A binder for the molybdopterin synthase sulfur carrier subunit from Alphaproteobacteria faced a mixed chemical problem. The site combined hydrophobic side chains on strands, charged residues of both signs, and a tail ending in two glycines, which offered little but backbone to hold. A partner had to cover the greasy parts while compensating any polar groups it cut off from water.

The target sequence: MTRLLYFGKLADIAGGRMREIPAPDHVETISDLIAHIGEADAVLAAALADETVRYAVNEEIVSREAAISNTDEVAFLPPVSGG

The starting design, a minibinder of 94 residues: EELDYRLFVAVFDENGDEVRGVLLSIAKNLSKERLEELIKRLEKALDAAYKDNPDRPINNVVFLDMDGVEVVVTANSPEELKKKAIEYFKERFQ

Modelled complex:
């Protein structure tokens, strides 16, 4: 099961802070994961794909092209004010 | 069932550009050893940001929690910024 974490407004859109989902074999990257999420929830997927959203895999900040597996934790981070 | 707390820590330069980010997992009953490990990760991120950006003042650390709440720590030197950021972290999670 891939663990999905949603911060701030993304949690409101997702309906919770955390979900666990099985990821099909064709889901190899965060981009693939977002597309997969969009099969059931297009509004959430659009929000996750916004260019200001940041991604982490197992607590490491990564790009949406980063590889993921079913044992990973993927966090979706809304934009942070720079001061 | 119980989700450990997650805290995103972003390090910014004077222009508002993020130069480092780290995501920390905070257990409900944080041991001294785990707290020290998390502090070392925070220190390493701050040290790396300054070392990699010697011509750009690094003056802000932002803590973002899962509810979307931001806390900003600001200082004019790397030593002071690191000290303030660590003091905030300890006060919140100790």
């Amino acid at each position: 099961m891939t663990r999905l974490l949603y911060f701030g407004k993304l949690a409101d859109i997702a309906g919770g802070r955390m979900r666990e989902i099985p990821a099909p074999d064709h889901v190899e990257t965060i981009s693939d994961l977002i597309a997969h999420i969009g099969e059931a929830d297009a509004v959430l997927a659009a929000a996750l794909a916004d260019e200001t959203v940041r991604y982490a895999v197992n607590e490491e900040i990564v790009s949406r092209e980063a590889a993921i597996s079913n044992t990973d934790e993927v966090a979706f981070l809304p934009p942070v004010s720079g001061g | 069932e119980e989700l450990d707390y997650r805290l995103f820590v972003a390090v910014f330069d004077e222009n508002g550009d993020e130069v480092r980010g780290v995501l920390l997992s905070i257990a409900k009953n944080l041991s001294k050893e785990r707290l020290e490990e998390l502090i070392k990760r925070l220190e390493k991120a701050l040290d790396a940001a300054y070392k990699d950006n010697p011509d750009r003042p690094i003056n802000n650390v932002v803590f973002l929690d899962m509810d979307g709440v931001e806390v900003v720590v600001t200082a004019n030197s790397p030593e002071e910024l690191k000290k303030k950021a660590i003091e905030y972290f300890k006060e919140r999670f100790q």

Every structure and binding outcome here was predicted by computer, and none came from an assay.

The starting binder met the target mostly through its strands and loops. Its F8, F12, V62 and L64 gathered around V80 in the target's tail, while its R6, E18, R41 and D67 formed salt bridges with target E73, R54, E59 and R17, respectively. Each round mutated the running best, which at first was this design.

Round 1 combined F8L+G21Y+L64I+M66Y, and what these mutations did, basically, was sharply reduce predicted binding. Binder F8 had rested against target I61, L77 and V80, with binder G21 just grazing I61. Binder L64 and M66 had both touched target F7, among other neighbours. The variant could not be placed reliably on the target, so there were no new contacts to interpret and no single mutation to blame. The starting design stayed.

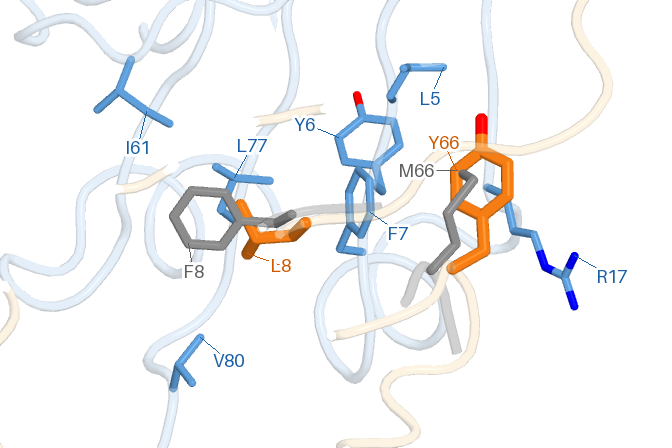
Binder M66Y and F8L, with old side chains in gray, new ones in orange, and target residues including F7, I61 and V80 in blue. The close-ups each come from a single predicted structure, whose polar contacts are dashed; the text counts only contacts that most of the models share.

Round 2 assessed E18W, and the variant was predicted to bind more strongly than the running best. This binder loop position gave up its salt bridge to target R54, and the tryptophan lay against both R54 and target I61. Arginine has a flat charged group and a hydrocarbon stem, so a broad ring may have suited it better than an exposed charge pair did. E18W was carried forward.

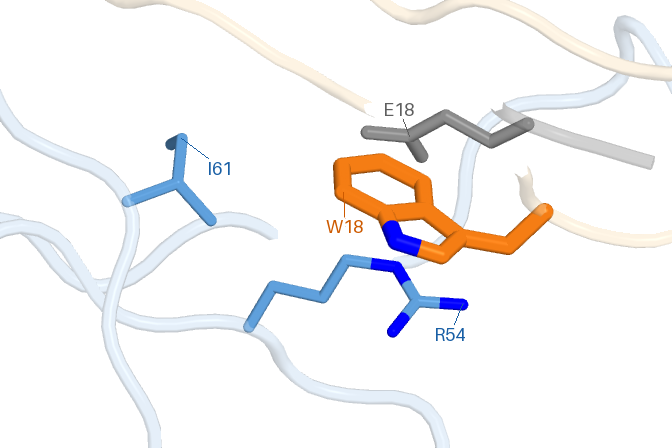
Binder E18W beside target R54 and I61.

In round 3, L64M helped this binder's predicted binding. On the third strand, leucine had touched target F7, P78 and V80, whereas methionine kept only P78 and V80. The contacts alone did not explain the gain, though an unbranched, flexible side chain may have fitted the tail more comfortably. L64M joined E18W in the running best.

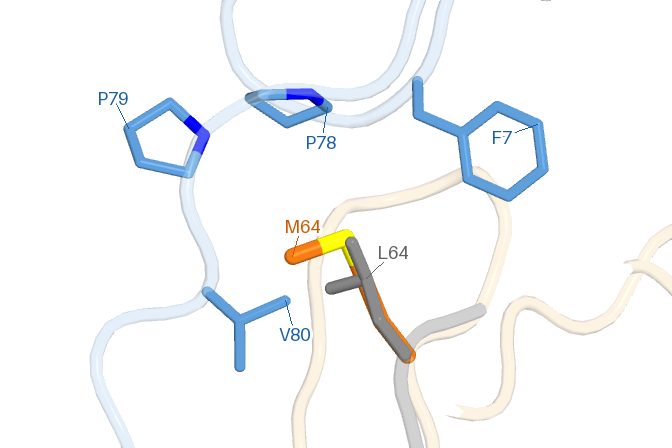
Binder L64M with target F7, P78, P79 and V80.

For round 4's G68L variant, the computed strength of binding shrank. Glycine, on the binder's fourth strand, had only brushed target G8. Leucine reached target F7, G8 and P78, but binder M64 lost its own contact with P78. The newcomer may have crowded a well-placed neighbour, and it was dropped.

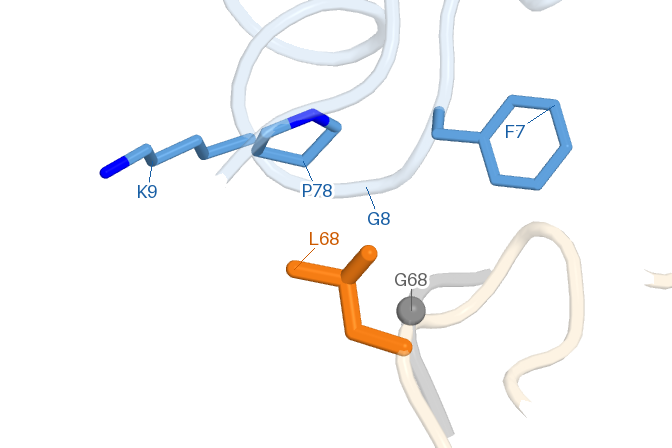
Binder G68L near target F7, G8, K9 and P78.

The short version for M66D, in round 5: likely much worse binding. The binder's loop methionine had nestled against target L5, F7 and R17. Aspartate kept the backbone hydrogen bond to target G8 and gained a salt bridge to R17, but the packing disappeared, as did a backbone bond between binder L23 and target E59. A new charge pair was apparently poor payment for uncovering a hydrophobic patch, and methionine stayed.

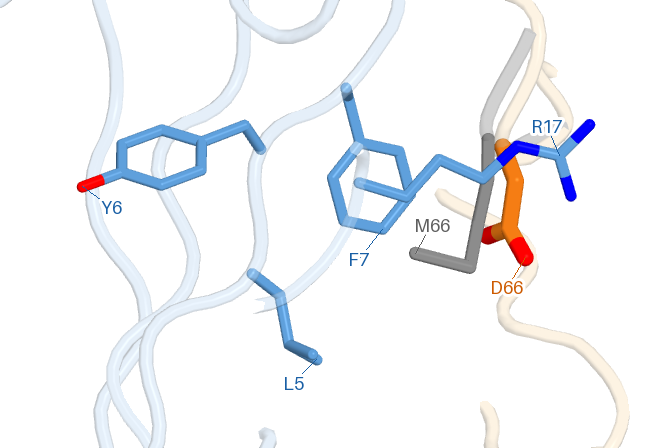
Binder M66D with target L5, Y6, F7 and R17.

Round 6 brought R6H+F12E+L23V+S25M, whose basic effect was a steep drop in predicted binding. On the binder's first strand, H6 replaced the salt bridge to target E73 with a hydrogen bond, and E12 scarcely reached target V80, where phenylalanine had packed. On the second strand, V23 traded target F7 for L77 and lost the backbone bond to target E59, while M25 lay against E59 and bonded to it through the backbone. Binder F8 also let go of target I61. Lost hydrophobic cover was a plausible cause, but the mutations could not be separated, and all were discarded.

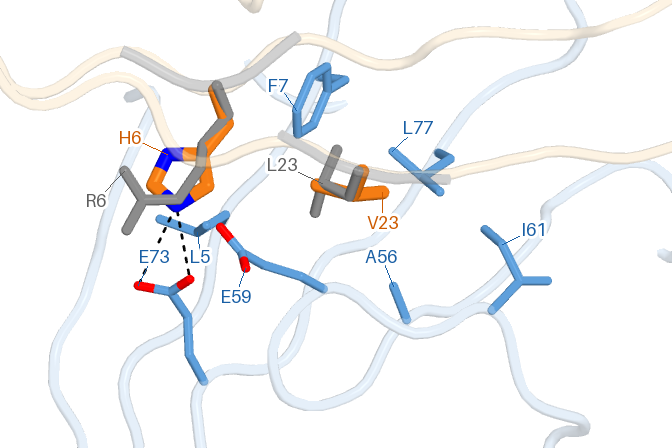
Binder R6H and L23V among target residues including L5, F7, E59, E73 and L77.

When round 7 assessed N76D, the variant was expected to bind about as strongly as the running best. Neither asparagine nor aspartate at this binder loop position made lasting contact with the target, so the added charge presumably had little to act on. The mutation was not kept.

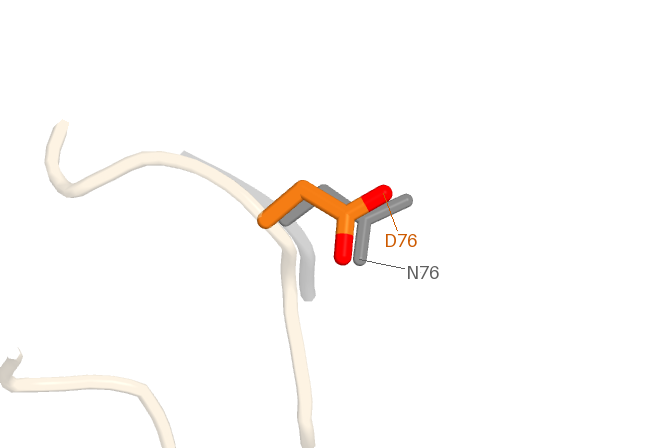
Binder N76D, with no target residue close enough to be drawn.

In round 8, E70D hindered binding in the model. From the binder's fourth strand, glutamate had pressed against target V80 and S81, hydrogen bonding to S81 and to the backbone of S81 and G82. Aspartate, with the same charge but one carbon less, held none of this steadily. Binder F12 and N60 picked up tail contacts, while binder L23 lost its backbone bond to target E59. Reach seemed to matter here, and E70 remained.

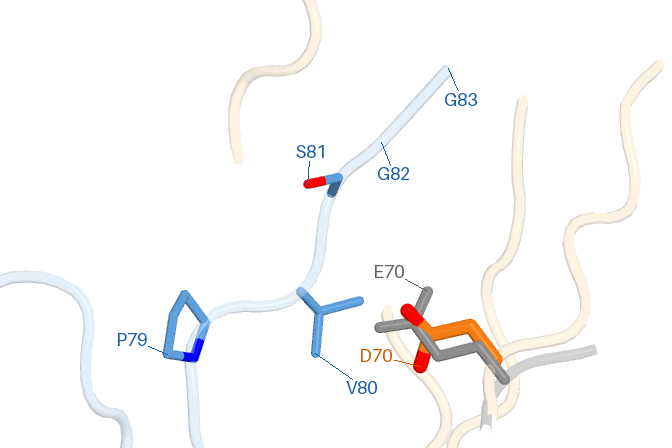
Binder E70D alongside the target tail from P79 to G83.

With G68H in round 9, the predicted strength of binding persisted more or less unchanged. Where glycine had skimmed target G8, histidine leaned on target P78 and hydrogen bonded to the backbone of P79. Binder R41 also gained a bond to the backbone of target E59 and a salt bridge to target E60. Unlike leucine, histidine left binder M64 on P78, which may explain why it was tolerated. The extra contacts brought no clear benefit, so glycine stayed.

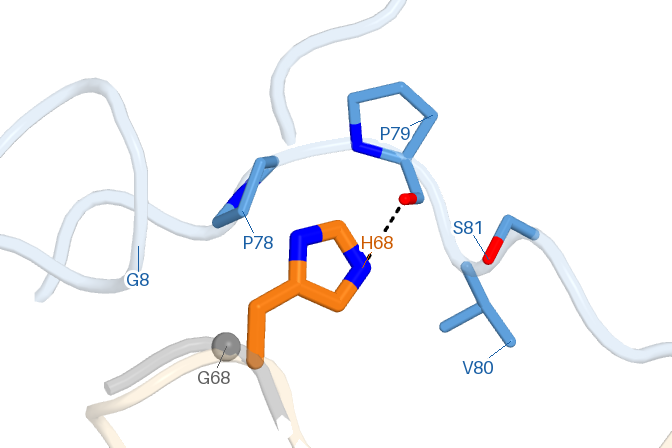
Binder G68H with target G8 and P78 through S81.

Round 10's F12Q, in short: likely worse binding. The binder's first-strand phenylalanine had packed against target V80, whereas glutamine only grazed V80, G82 and G83. The backbone bond from binder L23 to target E59 went too. Valine's side chain offers an amide nothing to hydrogen bond with, so the nonpolar ring was probably the better match, and it was retained.

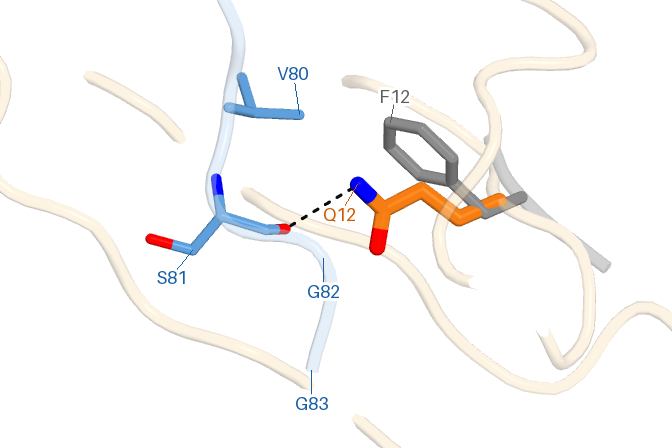
Binder F12Q beside target V80, S81, G82 and G83.

What L3Q+F12I+W18H+G68N did in round 11 was greatly reduce predicted binding. In the binder's loops, Q3 lost leucine's contact with target L5, and H18 made only glancing contact with target R54 and V80 in place of tryptophan's packing. Binder I12 still met target V80, and N68 settled against target G8, but the backbone bonds from binder M66 to G8 and binder L23 to target E59 vanished. The damage may have been spread across several sites, and nothing was carried forward.

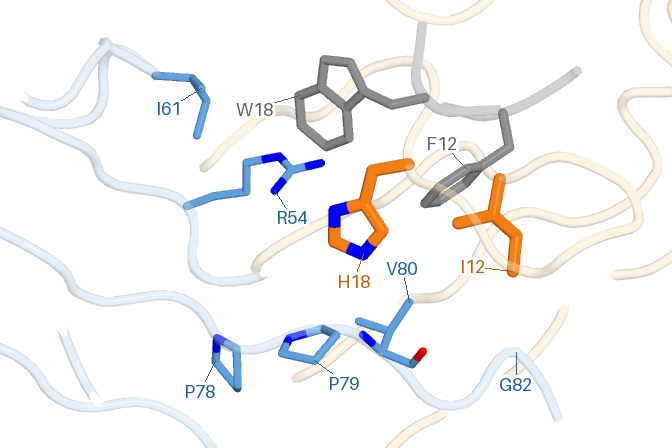
Binder W18H and F12I with target residues including R54, I61 and V80.

Round 12 assessed W18Y+G21W+M64K+E70N, and this variant was computed to bind far less strongly than the running best. No trustworthy bound arrangement emerged. The set put a charge where binder M64 had met target P78 and V80, added bulk near target I61, and altered the binder's partners for target R54 and S81. Any of these might have contributed, and the set was rejected.

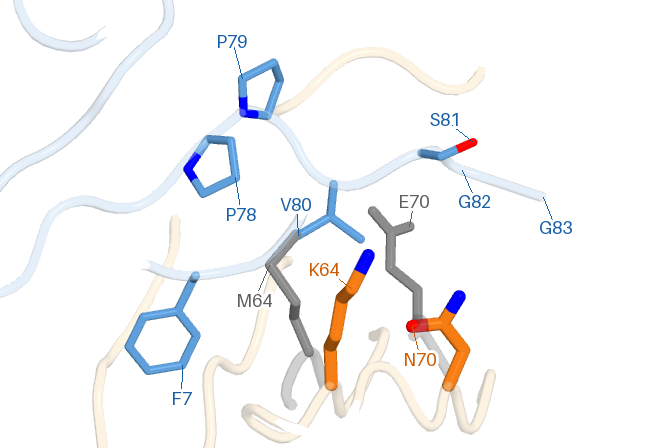
Binder M64K and E70N with target F7 and the tail from P78 to G83.

For this binder, round 13's S25R was roughly neutral for predicted binding. The second-strand serine had hydrogen bonded to target E59. Arginine rested against E59 without forming a salt bridge, and binder R41 gained a bond to that residue's backbone. With R41 already paired to E59, another positive charge perhaps had little to add. Serine was kept.

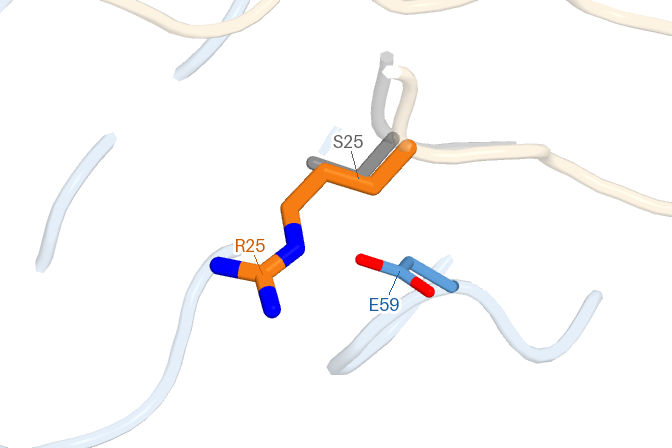
Binder S25R next to target E59.

For F8L+W18D+A48V+F89M in round 14, the modelled strength of binding shrank dramatically. Binder F8 had sat among target F7, I61, L77 and V80, all of which the smaller leucine hardly reached. Binder D18 lost tryptophan's packing and made no salt bridge to target R54. Binder positions 48 and 89, in the helices, had no stable target contact before or after, though they could have affected the fold. Losing the interface rings was a likely but unisolated cause, and the running best stood.

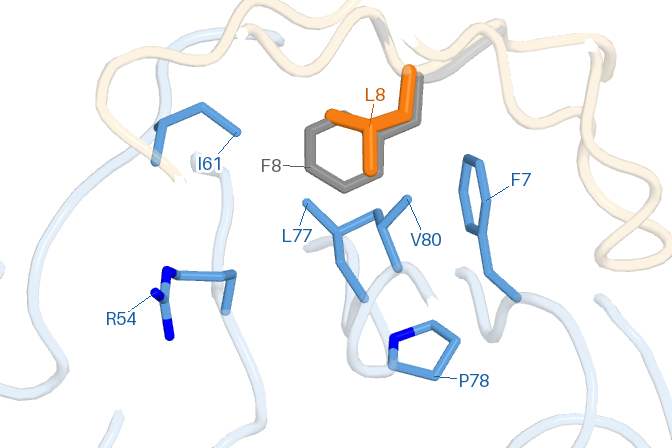
Binder F8L amid target F7, R54, I61, L77, P78 and V80.

The short version for round 15's F8Y+G21D+R41E+M66P: likely far worse binding. The variant had no dependable placement, leaving only chemical inference. Binder R41, on the first helix, had paired with target E59, which glutamate would tend to repel. Proline could have distorted the binder loop that bonded to target G8, and the other mutations brought polar groups toward the hydrophobic target I61. None was adopted.

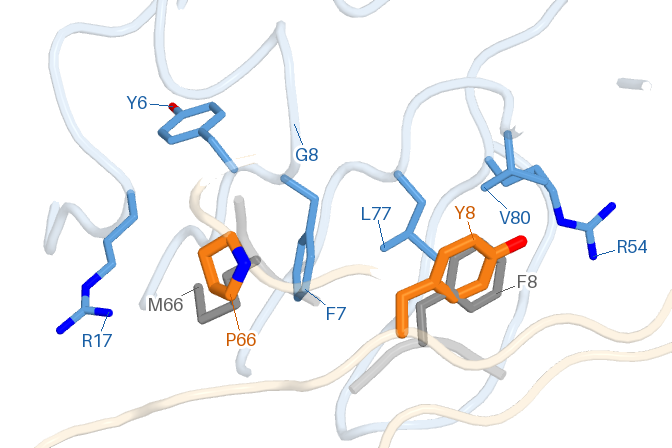
Binder F8Y and M66P with target residues including F7, G8, R17, L77 and V80.

Round 16 tried L23S, and what it did, basically, was cut predicted binding severely. On the binder's second strand, leucine had packed against target F7 and E59 and shared a backbone hydrogen bond with E59. Serine still touched E59 but lost both F7 and the bond. This suggested that leucine covered the aromatic ring while also holding its own backbone in position, and it stayed.

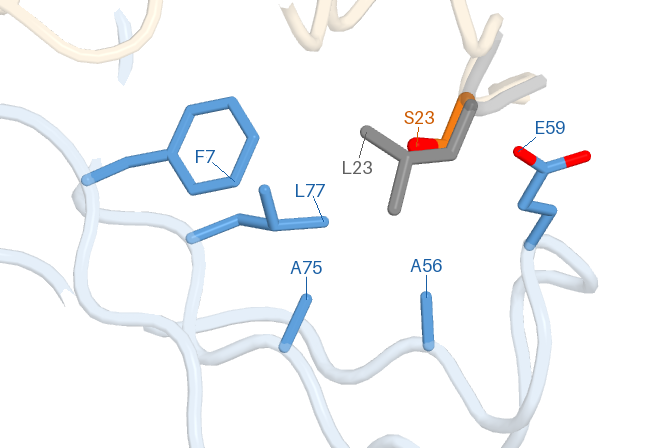
Binder L23S with target F7, A56, E59, A75 and L77.

Round 17 assessed W18Y alone, and the variant was predicted to bind about as well as the running best. Tyrosine kept the packing against target R54 but not I61, and binder R41 gained a bond to the backbone of target E59. A large ring against R54 therefore looked like the useful feature, and W18Y by itself seemed unlikely to explain round 12. Tryptophan remained.

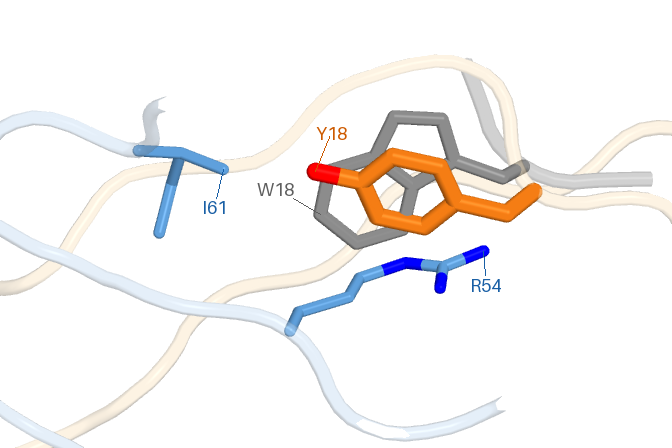
Binder W18Y beside target R54 and I61.

In round 18, E1D+E2P+V22L+R34E helped predicted binding. Binder loop positions 1 and 2 and helix position 34 had no lasting target contact in either version, and on the second strand L22 only brushed target E59 and I61, as valine had. The contacts did not account for the improvement. A shift in overall charge or local conformation was possible, but no one mutation could take the credit, and all four were kept.

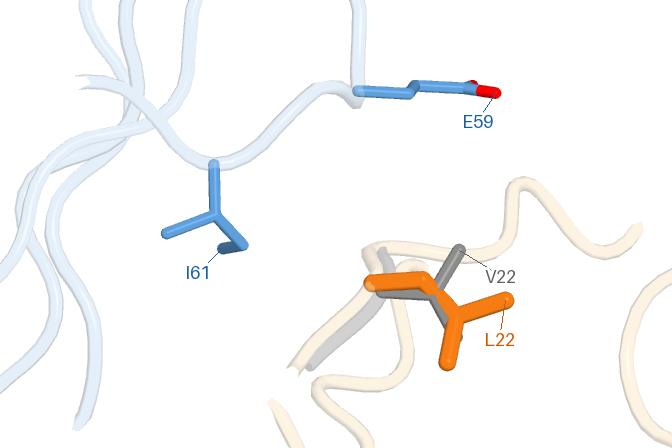
Binder V22L near target E59 and I61.

The overall best design was thus E1D+E2P+E18W+V22L+R34E+L64M, with a confidently modelled interface and far better predicted binding than the start.

Its sequence: DPLDYRLFVAVFDENGDWVRGLLLSIAKNLSKEELEELIKRLEKALDAAYKDNPDRPINNVVFMDMDGVEVVVTANSPEELKKKAIEYFKERFQ

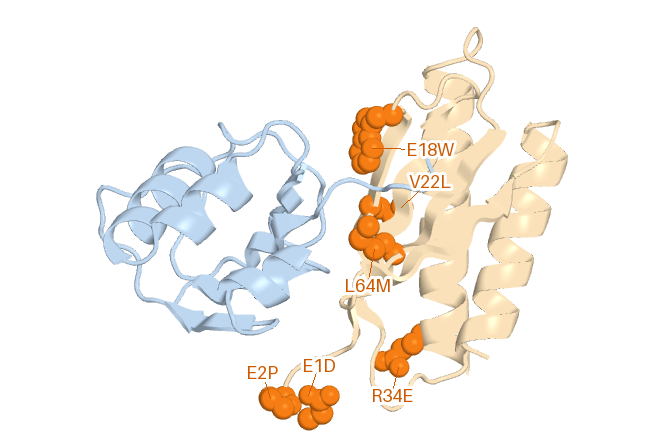
The whole final complex, with the target in pale blue, the binder in pale orange and side chains that differ from the start as orange spheres.

Against this target, the predictions favored hydrophobic cover of L5, F7, I61, L77 and V80. On the binder, single mutations supported leucine at 23, methionine at 66 and phenylalanine at 12, and preferred methionine to leucine at 64. Binder F8 looked central too, although it was only ever changed in company. Position 18 did best with a large aromatic, tryptophan or tyrosine, against target R54.

Among polar contacts, the predictions favored a glutamate at binder position 70, long enough to reach target S81 and G82. The best design also held backbone bonds from binder L23 and M66 to target E59 and G8, and salt bridges from binder R6, R41 and D67 to target E73, E59 and R17. The changes to avoid were polar replacements at binder positions 12, 23 and 66, a shorter acid at 70, and a leucine at 68, whose added contacts came with weaker predicted binding.